The target is thioredoxin: MGATKQTTDATFEQDVLKNDKPVLVDFWAPWCGPCKAVAPILDEIAQQYDGIEVIKLNTDENPMTSAKYGITGIPTLNVYVNGEVVKTLVGALPKPKLVRELQDYLA

The starting nanobody (VHH), numbered sequentially rather than by an antibody scheme: EVQLVESGGGLVQAGESLRLSCAASGSSFNFFLAGWYRQPPGKQREGVAAITSRGTAGYAESVKGRFAISKANAKNTVYLQMNSLRPEDTAVYYCKVDQDGRGYWGQGTQVTVSS

Computed backbone of the complex, before any changes:
Amino acid sequence: MGATKQTTDATFEQDVLKNDKPVLVDFWAPWCGPCKAVAPILDEIAQQYDGIEVIKLNTDENPMTSAKYGITGIPTLNVYVNGEVVKTLVGALPKPKLVRELQDYLA
Amino acid sequence: EVQLVESGGGLVQAGESLRLSCAASGSSFNFFLAGWYRQPPGKQREGVAAITSRGTAGYAESVKGRFAISKANAKNTVYLQMNSLRPEDTAVYYCKVDQDGRGYWGQGTQVTVSS
């Protein structure tokens, strides 16, 4: 069932940058209401589409990755392919829009 | 709007210490993330240390154990204590504060470490 998993500053390279698949990274924090609203949508995407891995990073606990990728607000979603950011989505988006934005990386 | 002023840079000898300060003014100091970056001569700007609003600090491997980032919310200030300085630490050091979906940069302060 673990449709999403978590990563940290220490594990980000292995979990995300060296991943064989496209990775959608959800930058979030427990105090962030919109982050909580988008979380079930991301769980659905992870369950419905095998072509992308969905990984969460808690920005309260992982300052260096947040700094490296210029995360100035949350939620922010970055898509990584072969270790490079190929798409950035800021804010909580409705599922239909989110799926349209991610379509090149799904399935 | 947040305005940032760095101070504390200068010329020191290898092995010495410096403390950089980044004082914020304007809007209340309620940052999402604060950090120090440096740009060595002829090189790209790189992240050195960052601290979250909760106080969790992280460091680049090259400075871990020698540098310490901290904050004083009552003074709207972020600090970088730099110990055991080496010539390769020579750079312009920039403070950045991320608040309300925007990044604010200081103008930078020069740190020069002679051998």

All structures here are computed, and each verdict on stronger, weaker or unchanged binding comes from calculation rather than measurement.

## Candidate 1: D100P

What does proline do in place of D100, in the binder's CDR3?

Result: D100P is predicted to be deleterious. The aspartate has no consistent contact with the target, and proline only grazes target T72. Next door, binder G101 loses its backbone hydrogen bond to T72. Proline restricts the backbone, so it may bend the loop out of position for that bond.

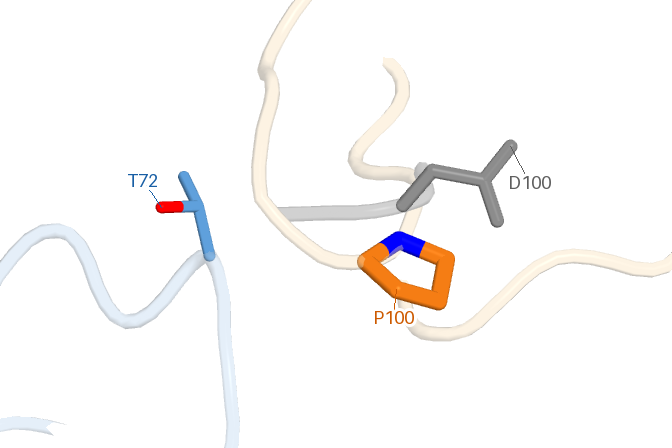
D100P near target T72, with the old side chain in gray, the new one in orange and target residues in blue. These views use one predicted model apiece and draw its polar contacts as dashes; the description keeps to bonds found in a majority of the models.

## Candidate 2: I51T

How does the smaller, more polar threonine compare with I51 in CDR2?

Result: I51T is predicted to bind more weakly. Either residue only brushes target P63, but the neighboring binder T52 loses its hydrogen bond to the backbone of target D60. The isoleucine probably helps hold CDR2 in shape.

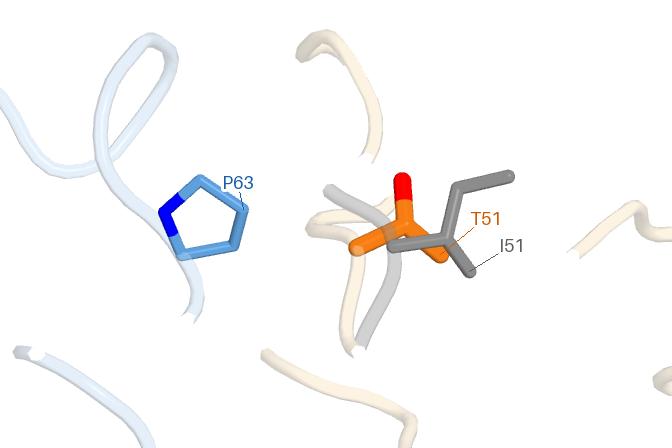
I51T with target P63.

## Candidate 3: A57L

What happens when CDR2's A57 grows into a leucine?

Result: Predicted binding weakens with A57L. Leucine makes the same marginal contact with target P63 as alanine, so the added bulk buys no packing. The contacts do not explain the loss.

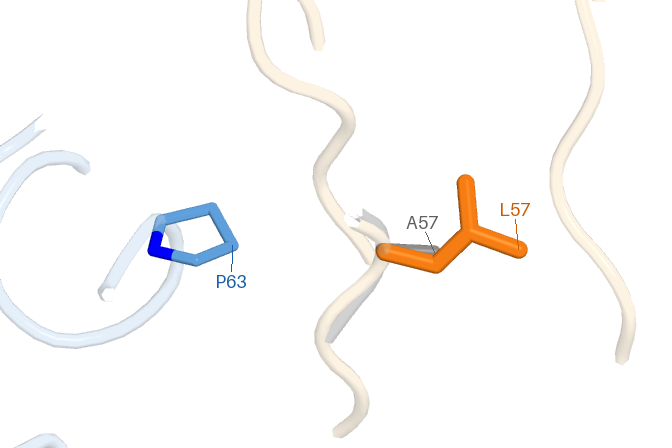
A57L with target P63.

## Candidate 4: L33H+D98F

What comes of pairing histidine at CDR1 position 33 with phenylalanine at CDR3 position 98?

Result: L33H+D98F is predicted to be strongly deleterious. Beforehand, L33 rests against P63, S66 and A67 on a target helix, and D98 against target T72. Afterward, the binder cannot be reliably placed on the target. The rings may fit poorly, but either mutation or both could be responsible.

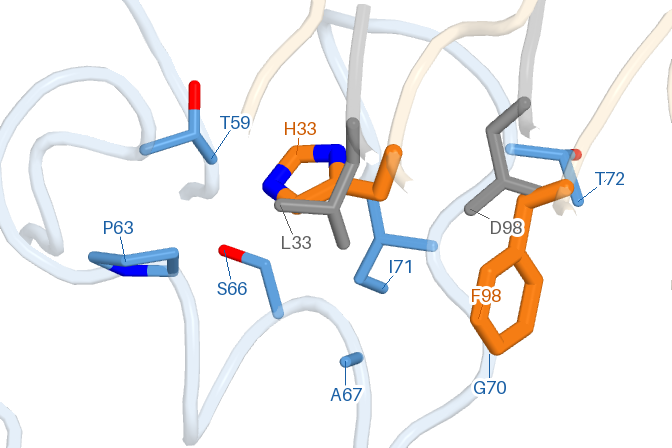
L33H+D98F with target residues including P63, S66, A67 and T72.

## Candidate 5: S53P

How does CDR2 respond to proline in place of S53?

Result: S53P is predicted to be neutral and is not kept. Serine's faint contact with target D60 disappears, and proline makes no lasting contact of its own. The serine side chain appears to contribute little.

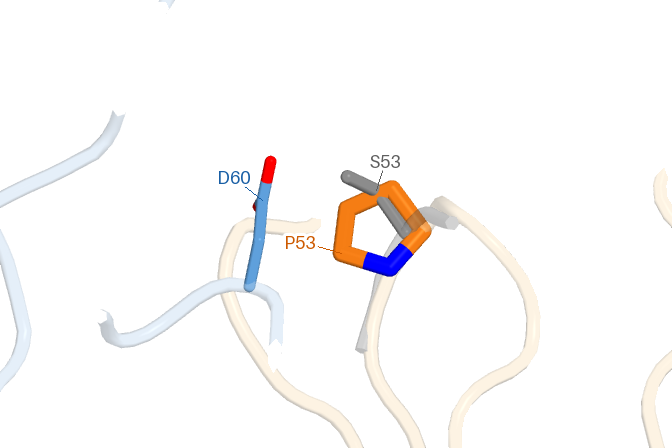
S53P with target D60.

## Candidate 6: F32L+T52S

What is the effect of trimming both F32 in CDR1 and T52 in CDR2?

Result: F32L+T52S is predicted to bind more tightly and becomes the best design so far. Leucine keeps phenylalanine's contacts with target W31, I71, T72 and I74, while trading T59 for G73. Serine gives up threonine's contact with target P63 but still sits against D60 and hydrogen-bonds to its backbone.

Elsewhere, binder A50 gains contact with target M64, and binder L33 loses contact with target A67. The smaller side chains may let the surfaces settle together differently, though neither mutation can be credited alone.

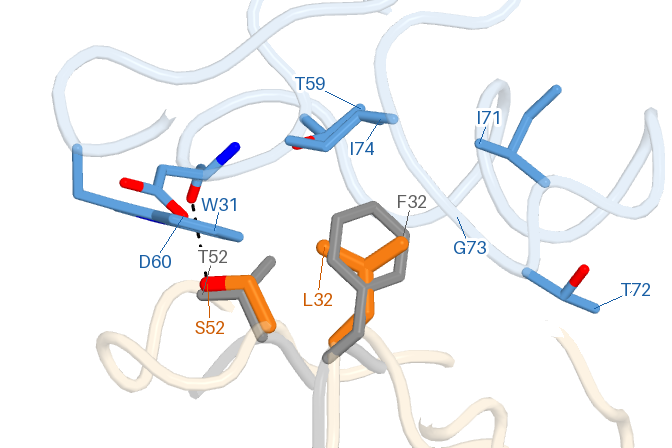
F32L+T52S with target W31, T59, D60 and I71 through I74.

## Candidate 7: R54Q

What changes when uncharged glutamine replaces R54 in CDR2?

Result: R54Q leaves predicted binding about the same and is set aside. Both long, polar side chains lie against target D60, which suggests that this contact does not need a positive charge.

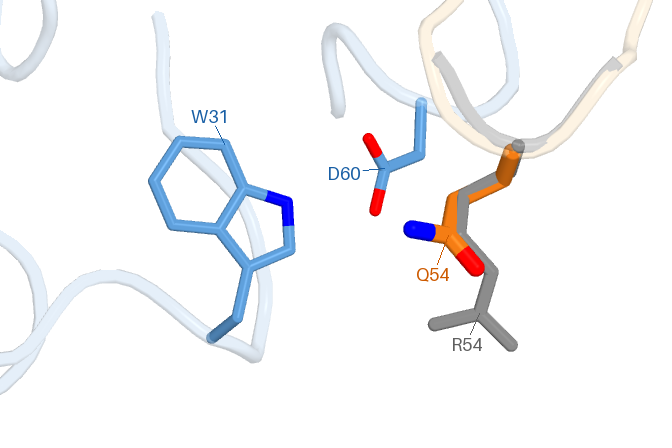
R54Q with target W31 and D60.

## Candidate 8: Y59D

How does a small, acidic aspartate compare with the aromatic Y59 in CDR2?

Result: Y59D is predicted to be beneficial and joins F32L+T52S in the best design so far. Position 59 only skims target M64 with either residue, but binder T56 now also rests against target P63. The benefit may be indirect, through a shift in how CDR2 meets the helix.

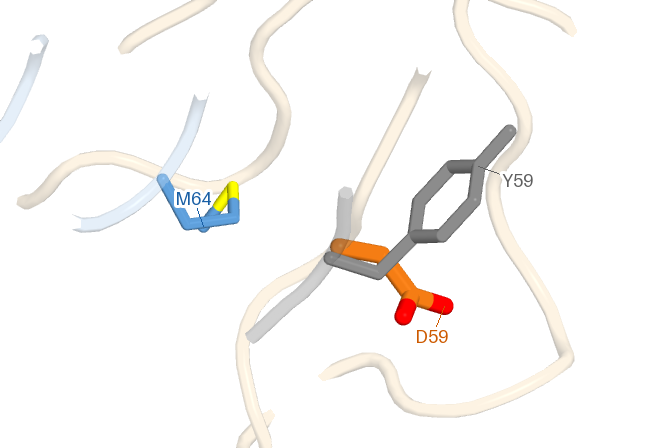
Y59D with target M64.

## Candidate 9: D98L

What does a hydrophobic leucine do in place of CDR3's D98?

Result: D98L is predicted to be neutral and is not carried forward. Aspartate contacts target T72, while leucine also reaches A67, G70 and I71. However, binder G101 loses its backbone hydrogen bond to T72, which may cancel the value of the broader packing.

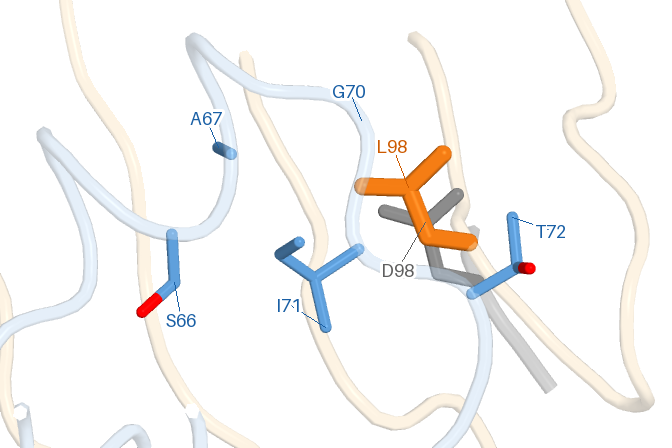
D98L with target S66, A67, G70, I71 and T72.

## Candidate 10: Q99N

Does it matter if Q99 in CDR3 is shortened to asparagine?

Result: Weaker binding is predicted for Q99N. Glutamine just reaches target T72, whereas asparagine, with the same amide on a shorter arm, has no consistent target contact. So faint a contact is a thin explanation, and the loop's shape may also be affected.

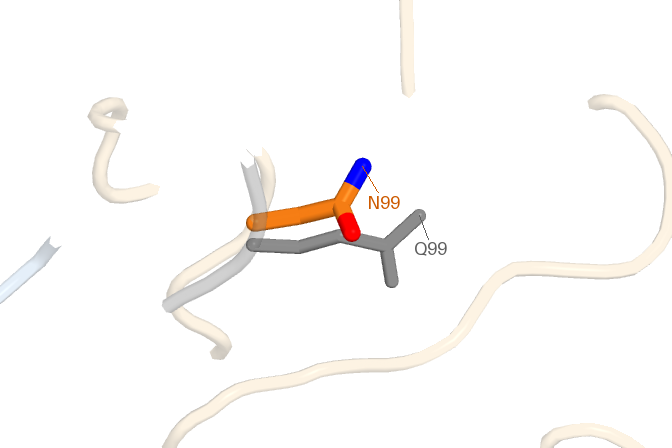
Q99N, with no target residue close enough to be drawn.

## Candidate 11: L33D

What happens when aspartate replaces L33 in CDR1?

Result: L33D is predicted to bind much more weakly. In the best design so far, leucine nestles against target P63, S66 and I71. With aspartate, no dependable binding arrangement emerges. Burying a charge on this largely nonpolar patch is probably costly. The earlier L33H+D98F result also fits a preference for a hydrophobic side chain here.

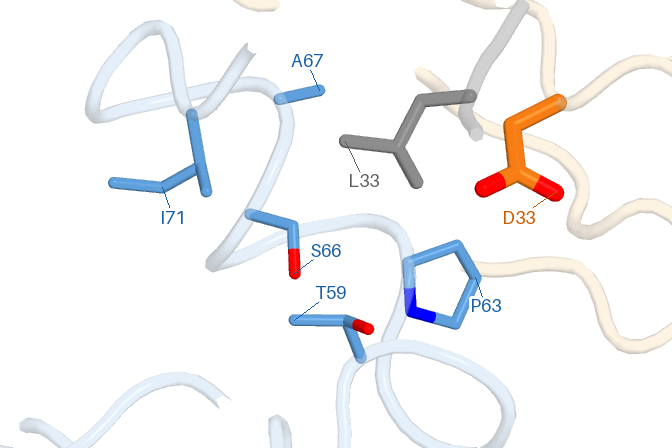
L33D with target T59, P63, S66, A67 and I71.

## Candidate 12: R54Q

How does glutamine at CDR2 position 54 fare now that Y59D is in place?

Result: R54Q is again predicted to be neutral, and arginine stays. This time R54 forms a salt bridge with target D60, which glutamine gives up while staying in contact. The bridge seems to add little, perhaps because water competes for both charges.

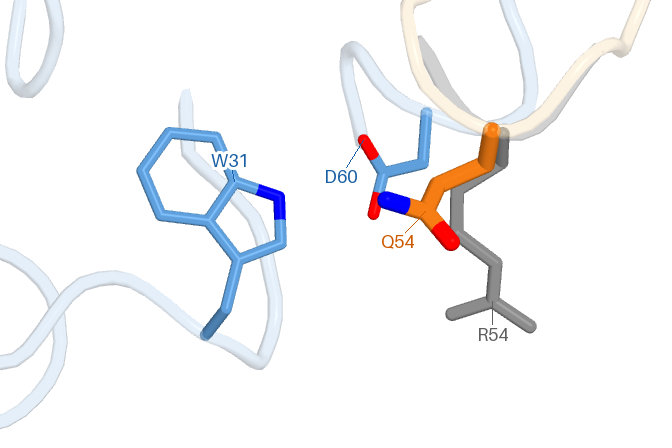
R54Q in the design carrying Y59D, with target W31 and D60.

## Candidate 13: Q99N+D100P

What do the neighboring CDR3 mutations Q99N and D100P do together?

Result: The pair is predicted to be strongly deleterious. Both positions graze target T72 before and after. Binder Y37, in the framework, gains a hydrogen bond to the backbone of target A67, but binder G101 loses its backbone bond to T72, as it does with D100P alone. Each mutation is unfavorable by itself, so both plausibly contribute.

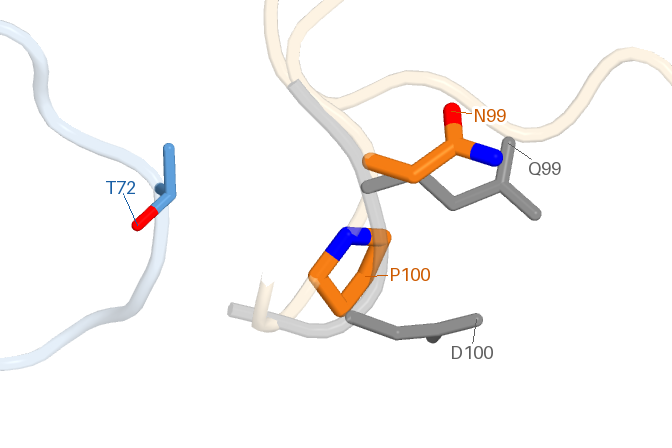
Q99N+D100P with target T72.

## Candidate 14: G58P

What follows from exchanging CDR2's flexible G58 for a rigid proline?

Result: G58P is predicted to bind far more weakly. Glycine lightly touches target P63 and M64, and proline presses more fully against both. More contact need not mean a better fit: the ring may crowd the helix or strain a backbone shape that suits glycine.

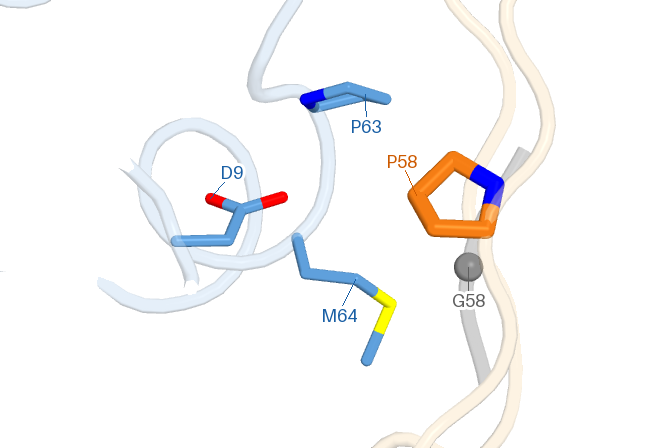
G58P with target D9, P63 and M64.

## Candidate 15: D98S

How does a small, uncharged serine perform in place of D98 in CDR3?

Result: Tighter binding is predicted for D98S, which is added to the best design so far. Serine retains the contact with target T72 and adds a hydrogen bond to the backbone of target I71. Unlike leucine, it does so without costing binder G101 its bond to T72. A compact hydroxyl seems well suited to the exposed backbone of this loop.

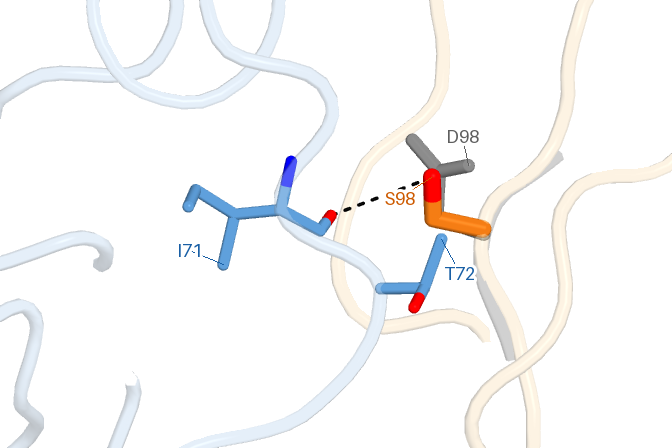
D98S with target I71 and T72.

## Candidate 16: G58Y

What does a large tyrosine do at CDR2's G58?

Result: A large drop in binding is predicted for G58Y. Where glycine skims target P63 and M64, tyrosine lies against M64 and reaches target D9. Since proline fares similarly, the likely lesson is that this position needs glycine's tiny size or its backbone freedom.

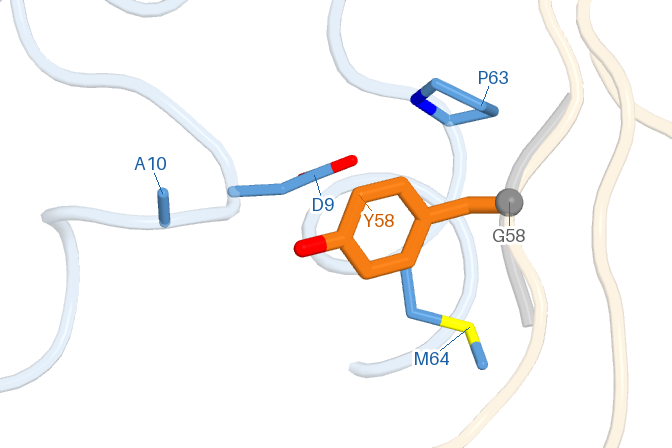
G58Y with target D9, A10, P63 and M64.

## Candidate 17: L32H+A57V

What is the effect of histidine at CDR1 position 32 together with valine at CDR2 position 57?

Result: L32H+A57V is predicted to be strongly deleterious. Histidine keeps contact with target W31 and T72 and hydrogen-bonds to the T72 backbone, but loses leucine's contacts with I71, G73 and I74. Binder G101 also loses its hydrogen bonding to T72. Valine, like alanine, only brushes target P63.

The lost nonpolar packing is a plausible cause. Still, A57L is also unfavorable, so valine may share the responsibility.

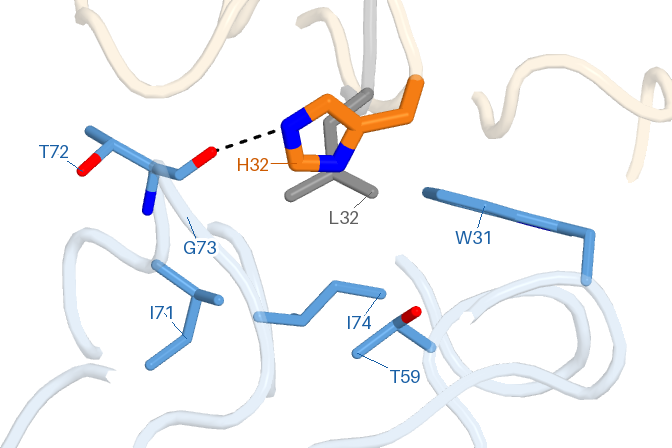
L32H with target W31, T59 and I71 through I74.

## The resulting design

The best design overall carries F32L+T52S+Y59D+D98S. It is predicted to bind much more tightly than the starting nanobody, and its interface is modelled with confidence.

Its sequence: EVQLVESGGGLVQAGESLRLSCAASGSSFNFLLAGWYRQPPGKQREGVAAISSRGTAGDAESVKGRFAISKANAKNTVYLQMNSLRPEDTAVYYCKVSQDGRGYWGQGTQVTVSS

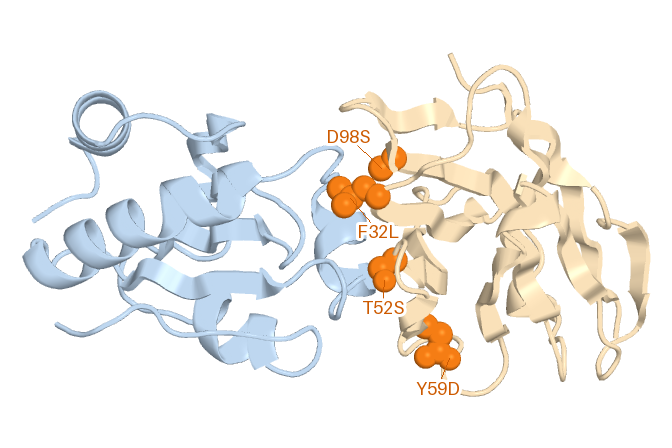
The final complex, with thioredoxin in pale blue, the binder in pale orange and the side chains that differ from the start as orange spheres.

## What thioredoxin wants from a binder

The predictions favor hydrophobic side chains at the binder's positions 32 and 33. L32 covers target W31 and the loop from I71 to I74, while L33 spans target P63, S66 and I71. Binder A50 adds packing against target P63 and M64.

Around these, the favored design hydrogen-bonds to the target's backbone. Binder S52 and T56 bond to target D60, binder Y37 to target A67, and binder S98 to target I71. The backbone of binder G101 bonds to target T72, and no candidate that loses this bond is predicted to improve. Small hydroxyl side chains suit positions 52 and 98, although the serine at 52 is only tested alongside F32L.

Away from the main contacts, the predictions favor keeping the binder's I51, A57, G58, Q99 and D100, and prefer aspartate to tyrosine at 59. There is more latitude at 53, which accepts proline, and at 54, which can do without its salt bridge. They argue against a charge at 33, extra bulk at 57 or 58, proline at 58 or 100 and, less certainly, histidine at 32 or 33.